# Fitting a minibinder to a DNA repair methyltransferase

A phenylalanine sits at the heart of this site, with nonpolar neighbors around it and two arginines on a nearby helix. The target is methylated-DNA--protein-cysteine methyltransferase from Hyphomicrobiales, and the binder has 72 residues.

Target sequence: MPVCFYSGCIPTPIGELTVIVNDQGAVMRLDFENDSRVHPANAQIPVTQHDDAAVRHVAEQIHQYFAKERRHFDLTLAPLGTPFLKAAWQELAKVPYGTVVTYGELAERAGHRGSARAFGRVNAINPISIVVPCHRVIGANGKLTGFSGGLDKKEALLRLEGSLFQERLL

Starting binder: SEEEVMKEAKEEIKQLIENNAPDWSDERKEELYLDLVDLFKVFYEFHKKDLSPEEAREAFIEEMAFYMPMFQ

The two are predicted to dock like this:
Amino acid sequence: MPVCFYSGCIPTPIGELTVIVNDQGAVMRLDFENDSRVHPANAQIPVTQHDDAAVRHVAEQIHQYFAKERRHFDLTLAPLGTPFLKAAWQELAKVPYGTVVTYGELAERAGHRGSARAFGRVNAINPISIVVPCHRVIGANGKLTGFSGGLDKKEALLRLEGSLFQERLL
Amino acid sequence: SEEEVMKEAKEEIKQLIENNAPDWSDERKEELYLDLVDLFKVFYEFHKKDLSPEEAREAFIEEMAFYMPMFQ
């Protein structure tokens, strides 16, 4: 009966990730250790137990990604959110490795043409960094905005993927 | 009316920002306000066929209150 969520930490070359999975191993949260996301407002994932074995499947794929041995994740995702947010993150999840889109392009793909501001915030509140690729969404002028782990991490992820985002800055 | 719901949502968004980020600059508060108004419009369009206007406004404000710490 009790809902049992498991947490762990995944070291990466650009910082430590915190991960939360449910009792079936589906990823509910994956974020860098920045403290803005651990504010009391995150209490809707209230019960976790630290268990490195429970999150090992996620850690293995993250390691492979940073080693450039994996471009696509084979993970079940279970983010908390309204139906609107889940639908928006599903569109975000379709942005391919090594590419970028603008916030306006993401909004249009999601059926909300003209709503770049809205989709900047949707991108910023992504609960599952890297696997749901918020780092692949950039401003129309090529500026790197809206990444919760910091802009240096966003740039590092884009460079790891070989993205041509710098050419869009020109 | 939709106009009344939008007006109420805008006031609640302003209050939410003041309650959670009172020491932000006026410019920073205004940027978040504009983003959240745009986000409410999209949220409302998505939900208007399955939520009443009042339900959509209440759900949006509750959701944004949850995410306020992430809007740094």

All structures and outcomes here come from computation rather than measurement, so real binding may differ.

At the start, the binder's second helix runs past target Arg117, Arg121 and Phe84, while its third helix and tail reach target Leu85 and Ile125. Each round alters the template, the best design so far. Replaced residues always belong to the binder.

## Round 1: Leu32→Trp, Val42→Tyr, Glu63→Gly, Phe66→Asn

Leu32 touches target Arg121, and Val42 nestles among target Phe84, His112 and Ala118. On the third helix, Glu63 meets target Thr82 and Leu85, and Phe66 meets Gln44. What follows from enlarging the first pair and shrinking the second?

Prediction: Affinity decreases sharply, and no reliable pose emerges. Crowding or a glycine-weakened helix could contribute, but the causes cannot be separated.

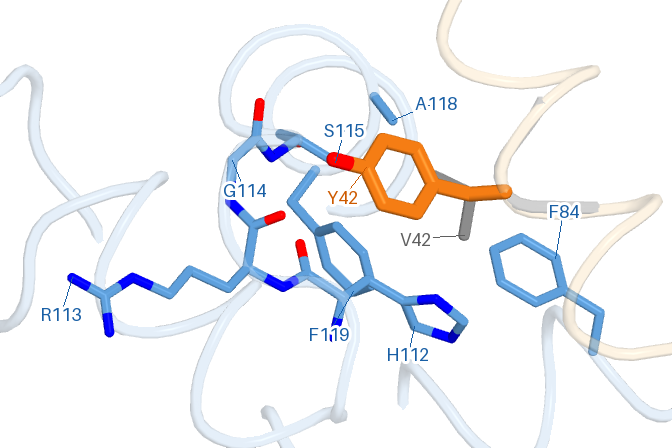
Val42→Tyr overlaid on the template's pose near target Phe84, His112 and Ala118, with the old side chain gray, the new orange and target residues blue. Each close-up shows one of several predicted models, with close polar atoms joined by dashes; the description keeps to bonds found in a majority of the models.

## Round 2: Val42→Ile, Phe46→Asn

Val42 and Phe46, a helical turn apart, share target Phe84; Phe46 also covers target Pro83 and Ala87. How do a larger branched residue and a small amide fare?

Prediction: The pair is very damaging. Ile42 retains only target His112, which Asn46 merely grazes, and binder Asp38 loses its hydrogen bond. Poorer coverage of the nonpolar patch is a likely cause.

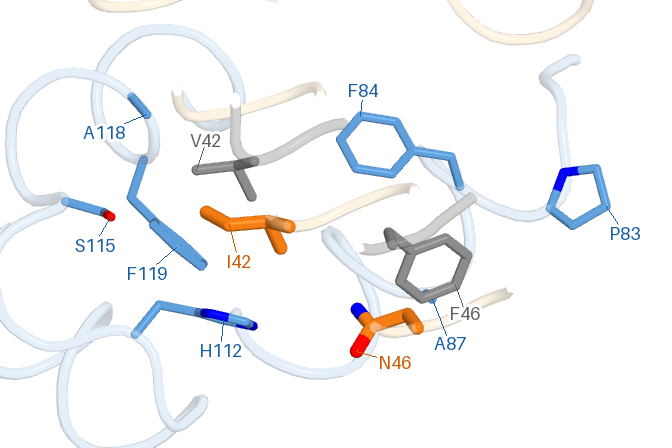
Val42→Ile and Phe46→Asn beside target Pro83, Phe84 and His112.

## Round 3: Leu34→Gln, Asp35→Glu, Tyr67→Gln, Pro69→Trp

Leu34 rests against target Arg117, and Asp35 forms salt bridges with both target arginines. Tyr67 touches target Leu85 and Ile125, and the tail's Pro69 touches Ala41. What do these replacements do?

Prediction: Affinity falls steeply and the binder shifts. Both glutamines keep their predecessors' partners, but Trp69 finds no steady one. Glu35 bridges only to target Arg121, and binder Glu31 also loses its bridge to Arg117, suggesting weakened charge pairing.

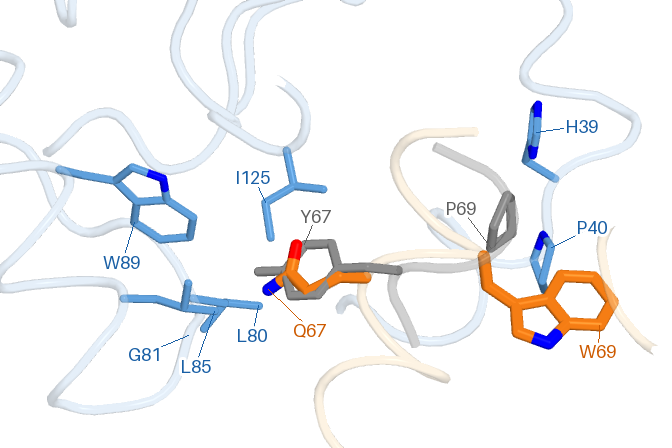
Tyr67→Gln and Pro69→Trp near target Pro40, Leu85 and Ile125.

## Round 4: Val42→Asn, Tyr67→Leu, Pro69→Gln, Met70→Trp

Val42 lies against target Phe84, while Tyr67, Pro69 and Met70 span target Leu85, Ile125, Ala41 and Arg37. What happens when both areas change?

Prediction: The combination is severely damaging, leaving the pose uncertain. An amide may suit the nonpolar surroundings of position 42 poorly, though it is only one suspect.

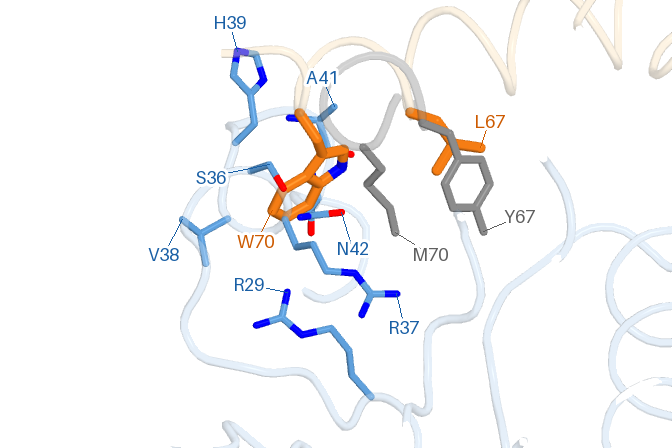
Tyr67→Leu and Met70→Trp overlaid on the template's pose near target Arg37, His39 and Ala41.

## Round 5: Glu31→Asp, Leu39→Phe, Phe43→Asn, Gln72→Met

Glu31 pairs with target Arg117. Leu39 and Phe43 flank target Phe84, with Leu39 also on Ala118, and terminal Gln72 brushes target Ser36. Can the aromatic ring move one turn along the helix?

Prediction: Affinity decreases greatly with this set. Asp31 keeps the salt bridge, Phe39 adds target Leu85, Asn43 still meets Phe84, and Met72 skims Arg121. Binder Tyr67 leaves Leu85, but the contacts do not readily explain so large a decline.

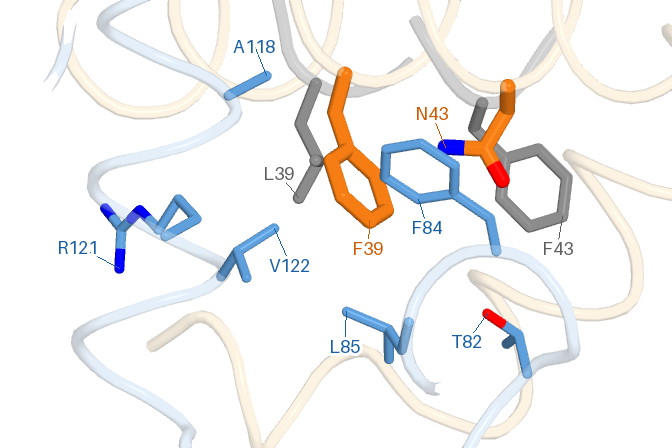
Leu39→Phe and Phe43→Asn around target Phe84, Leu85 and Ala118.

## Round 6: Phe46→Met, Phe71→Gln

Phe46 covers target Pro83, Phe84 and Ala87, and the tail's Phe71 leans on target Arg121 and Ile125. What comes of replacing both rings?

Prediction: Affinity drops a long way. Met46 reaches only Phe84, and Gln71 trades its packing for a hydrogen bond to Arg121. Flexible chains probably cover these surfaces less well than broad rings.

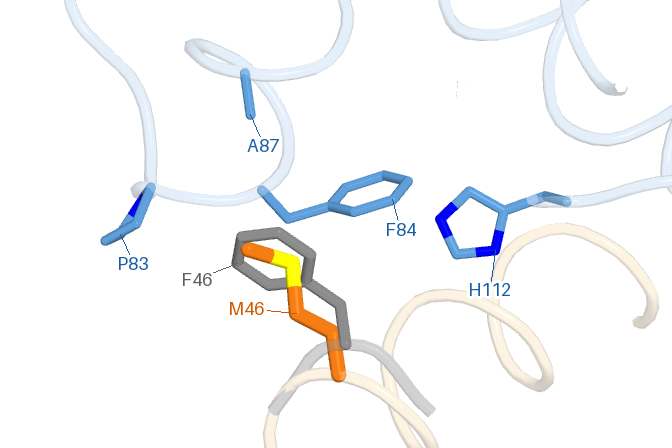
Phe46→Met beside target Pro83, Phe84 and Ala87.

## Round 7: Asp38→Glu, Ala56→Ser, Glu63→Met, Met68→Phe

Asp38 lies by target Ser115 and Arg117 and hydrogen-bonds to the Ala118 backbone. Glu63 rests on target Thr82 and Leu85, while Ala56 (third helix) and Met68 (tail) have no lasting target contact. How does this set compare?

Prediction: Affinity increases, and all four replacements enter the template. Glu38 hydrogen-bonds to the backbone of target Ala116, Arg117 and Ala118, and Met63 keeps the old partners without carrying a charge. Ser56 and Phe68 make no steady contact. The longer acid plausibly caps the target helix, whose first turn offers free backbone NH groups, though no replacement is tested alone.

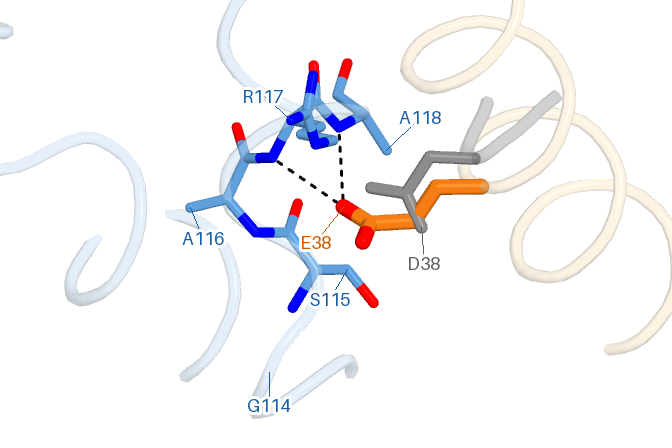
Asp38→Glu beside target Ala116, Arg117 and Ala118.

## Round 8: Leu39→Val, Phe46→Arg, His47→Leu, Met70→Ile

Leu39 and Phe46 press on target Phe84, which His47 only brushes. Met70 now touches target His39, Pro40 and Ile125, with a backbone hydrogen bond to Arg37. What is the effect?

Prediction: These replacements are highly damaging, with no dependable pose. A charged residue over the nonpolar patch may be partly responsible.

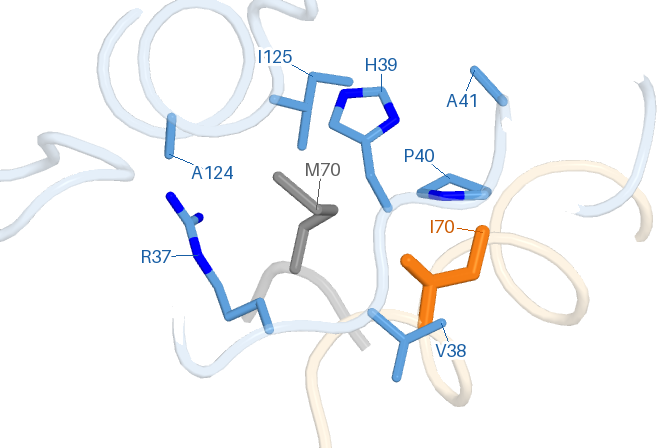
Met70→Ile overlaid on the template's pose near target His39, Pro40 and Ile125.

## Round 9: Leu39→Trp, Phe66→Tyr, Pro69→Trp, Met70→Ala

Leu39 sits between target Phe84 and Ala118. Phe66 and Met70 share target Pro40, and Pro69 skims target Arg37 and Val38. How does redistributing bulk work out?

Prediction: Affinity decreases markedly, and the model cannot place the binder with confidence. Tryptophan may overfill position 39, although the other changes could matter as much.

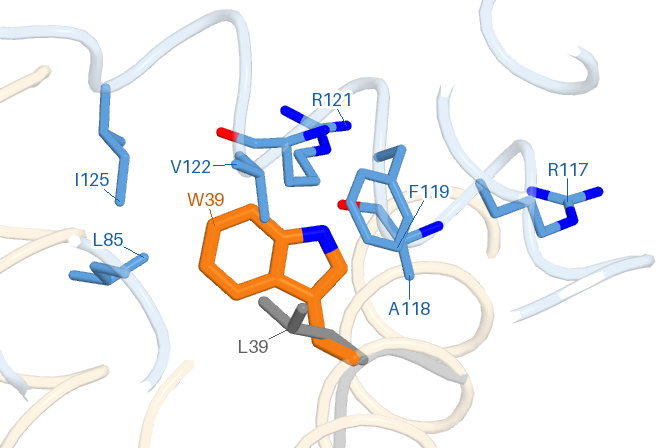
Leu39→Trp overlaid on the template's pose near target Leu85, Ala118 and Val122.

## Round 10: Pro22→Lys, Phe66→Leu

Pro22 lies in a loop without steady target contact, and Phe66 rests on target Pro40 and Gln44. What do a lysine and a smaller hydrophobic residue bring?

Prediction: The pair is advantageous and joins the template. Leu66 keeps only Gln44, and Lys22 stays clear of the target. Binder Val42 gains target Ala118, Met63 gains Phe84, and Tyr67 gains Leu80 while leaving Ile125. The binder may be settling closer to the nonpolar patch, even as its Met70 releases target His39 and Pro40.

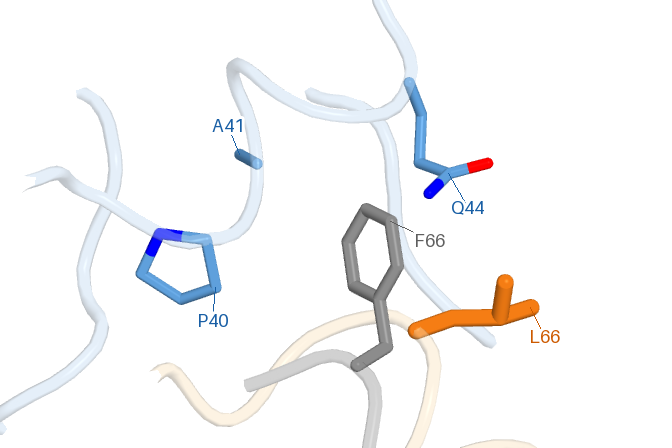
Phe66→Leu near target Pro40, Ala41 and Gln44.

## Round 11: Leu32→Phe, Val42→Ile, Leu66→Asn, Phe68→Leu

Leu32 now just grazes target Arg121, and Val42 meets target Phe84, His112 and Ala118. Leu66 touches target Gln44, and Phe68 has come to rest on Ile125. What does this reshaping do?

Prediction: There is a large decrease in affinity. Phe32 packs against Arg121 and Ile42 reaches target Ser115 and Phe119, but Asn66 and Leu68 contribute little contact. Binder Glu38 loses two backbone hydrogen bonds. As in round 2, isoleucine at 42 accompanies disrupted bonding at 38, hinting that it displaces the helix.

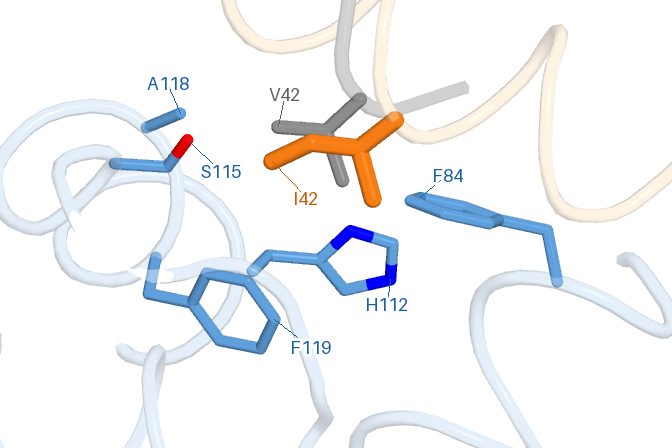
Val42→Ile among target Phe84, His112, Ser115 and Phe119.

## Round 12: Asp23→Asn, Glu31→Lys, Glu38→Asp, Leu66→Tyr

Glu31 pairs with target Arg117, Glu38 caps the target helix, and Leu66 meets target Gln44. Asp23, in a loop, has no steady partner. How does a less acidic binder fare?

Prediction: Affinity declines heavily, without a trustworthy pose. Lys31 could repel Arg117, and shortening residue 38 may compromise the cap.

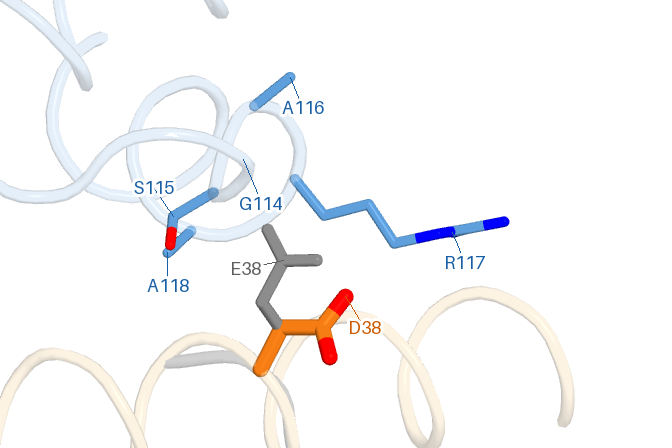
Glu38→Asp overlaid on the template's pose at target Ala116, Arg117 and Ala118.

## Round 13: Leu32→Tyr, Asp35→Tyr, Glu38→Val, Phe46→Met

Leu32 brushes target Arg121, Asp35 bridges both target arginines, Glu38 bonds to the target backbone, and Phe46 covers target Phe84. Can uncharged side chains do this work?

Prediction: The set is strongly damaging, and the binder's placement is unresolved. Tyrosine cannot form the salt bridges and valine cannot cap the helix, which probably contributes.

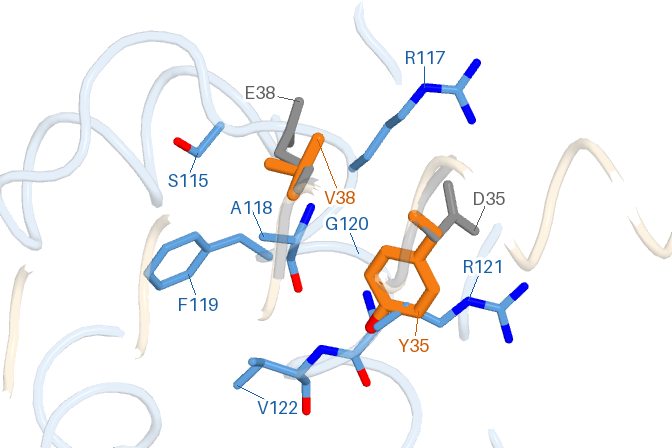
Glu38→Val and Asp35→Tyr overlaid on the template's pose near target Arg117, Ala118 and Arg121.

## Round 14: Leu39→Val, Tyr67→Phe

Leu39 touches target Phe84 and Ala118, and Tyr67 lies along target Leu80, Gly81, Thr82 and Leu85. What does trimming one carbon and one hydroxyl do?

Prediction: Small as they are, the changes decrease affinity greatly. Val39 keeps its partners, but Phe67 moves toward target His39, Pro40 and Ile125, retaining only Leu85. The binder's Glu31 salt bridge and one Glu38 hydrogen bond disappear, so either replacement may affect how the whole binder sits.

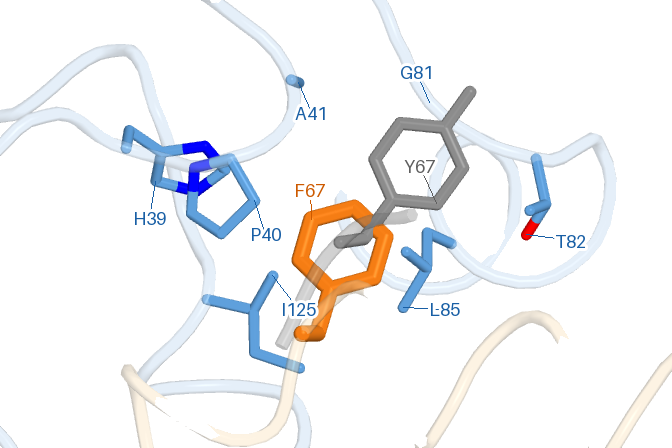
Tyr67→Phe among target Pro40, Thr82, Leu85 and Ile125.

## Round 15: Leu34→Phe, Asp35→Gln, Phe43→Val, Gln72→Arg

Leu34 and Asp35 engage target Arg117, with Asp35 also bridging to Arg121. Phe43 touches target Phe84, and Gln72 skims target Pro40 and Ala43. What results?

Prediction: Affinity is much lower, and the binder adopts a different pose. Gln35 lands on target Lys68 and Val43 on target Pro13, while Phe34 and Arg72 lack steady partners. Losing an acid and a ring together may unseat it from the original site.

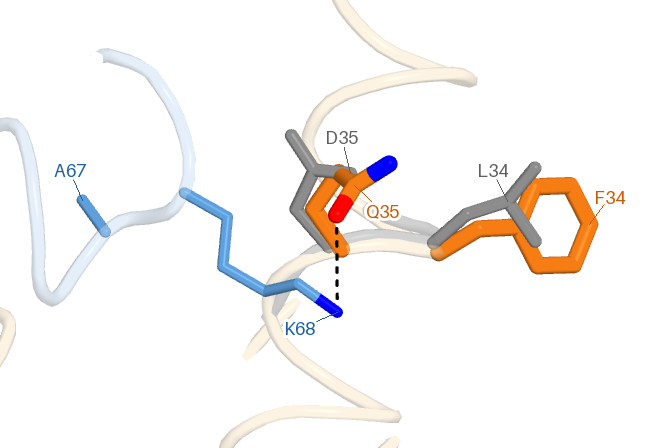
Asp35→Gln and Leu34→Phe near target Ala67 and Lys68, with the old binder overlaid on the new pose.

## Round 16: Leu34→Trp, Met63→Ile

Leu34 lies against target Arg117, and Met63 stretches across target Thr82, Phe84 and Leu85. Are these hydrophobic residues interchangeable with others?

Prediction: Affinity decreases and the pose shifts. Trp34 hardly reaches Arg117, Ile63 keeps only Thr82, and the binder's Glu31 salt bridge is lost. The shorter, branched isoleucine seems to lack methionine's reach, though tryptophan may share the blame.

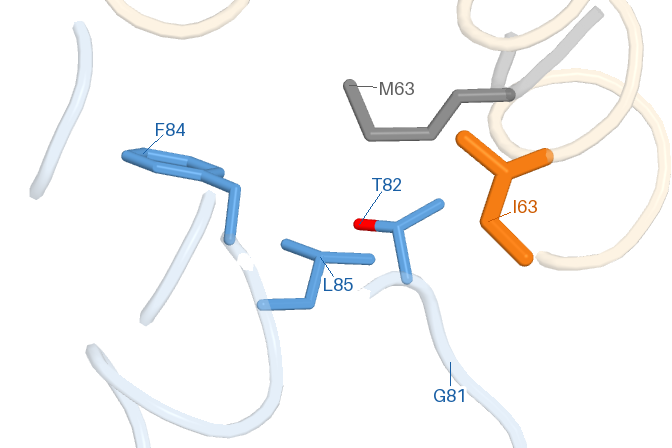
Met63→Ile beside target Thr82, Phe84 and Leu85.

## Round 17: Leu34→Phe, Glu38→Asp, Leu39→Tyr, Phe46→Lys

Leu34 and Glu38 meet target Arg117, while Leu39 and Phe46 flank target Phe84. How does the second helix take these replacements?

Prediction: They are very damaging, and no convincing pose remains. A shorter capping residue and added polarity beside Phe84 are both plausible causes.

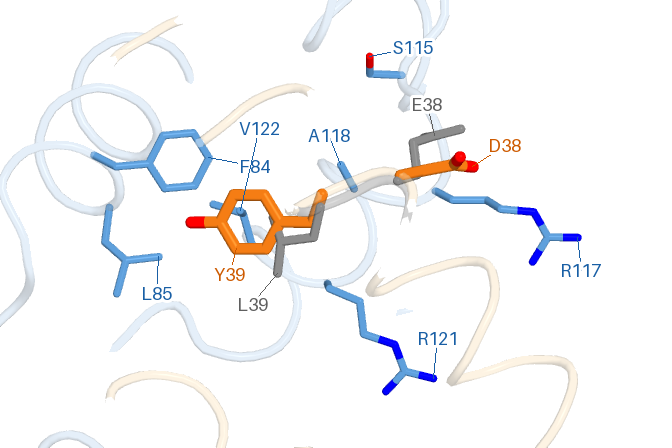
Leu39→Tyr and Glu38→Asp overlaid on the template's pose near target Phe84, Arg117 and Ala118.

## The resulting design

The best design is the round 10 template, carrying Pro22→Lys, Asp38→Glu, Ala56→Ser, Glu63→Met, Phe66→Leu and Met68→Phe. Its predicted affinity is far above that of the start, and its interface is modelled with confidence.

Final binder: SEEEVMKEAKEEIKQLIENNAKDWSDERKEELYLDLVELFKVFYEFHKKDLSPEESREAFIEMMALYFPMFQ

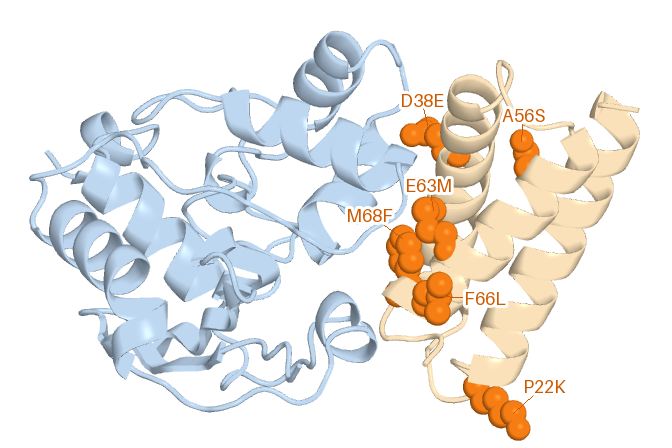
The whole final complex, with the target pale blue, the binder pale orange and side chains that differ from the start as orange spheres.

## What this target wants

The predictions favor acids facing the target's arginine-bearing helix. Binder Glu31 pairs with target Arg117, Asp35 bridges Arg117 and Arg121, and Glu38 reaches the backbone at the helix's start. Binder Leu34 packs alongside Arg117.

Around target Phe84, they favor closely fitted nonpolar side chains: leucine at binder position 39, a compact valine at 42, phenylalanines at 43 and 46, and a long, flexible methionine at 63. Binder Tyr67 extends this surface over target Leu80 to Thr82 and Leu85, while Leu66 meets target Gln44 and Phe68 meets Ile125.

The modelled results argue against removing the acids, putting polar or charged groups beside target Phe84, and adding bulk at binder positions 34, 39 or 42. Even conservative replacements can accompany lost contacts elsewhere. Because every round changes several residues, these preferences are inferences from combinations.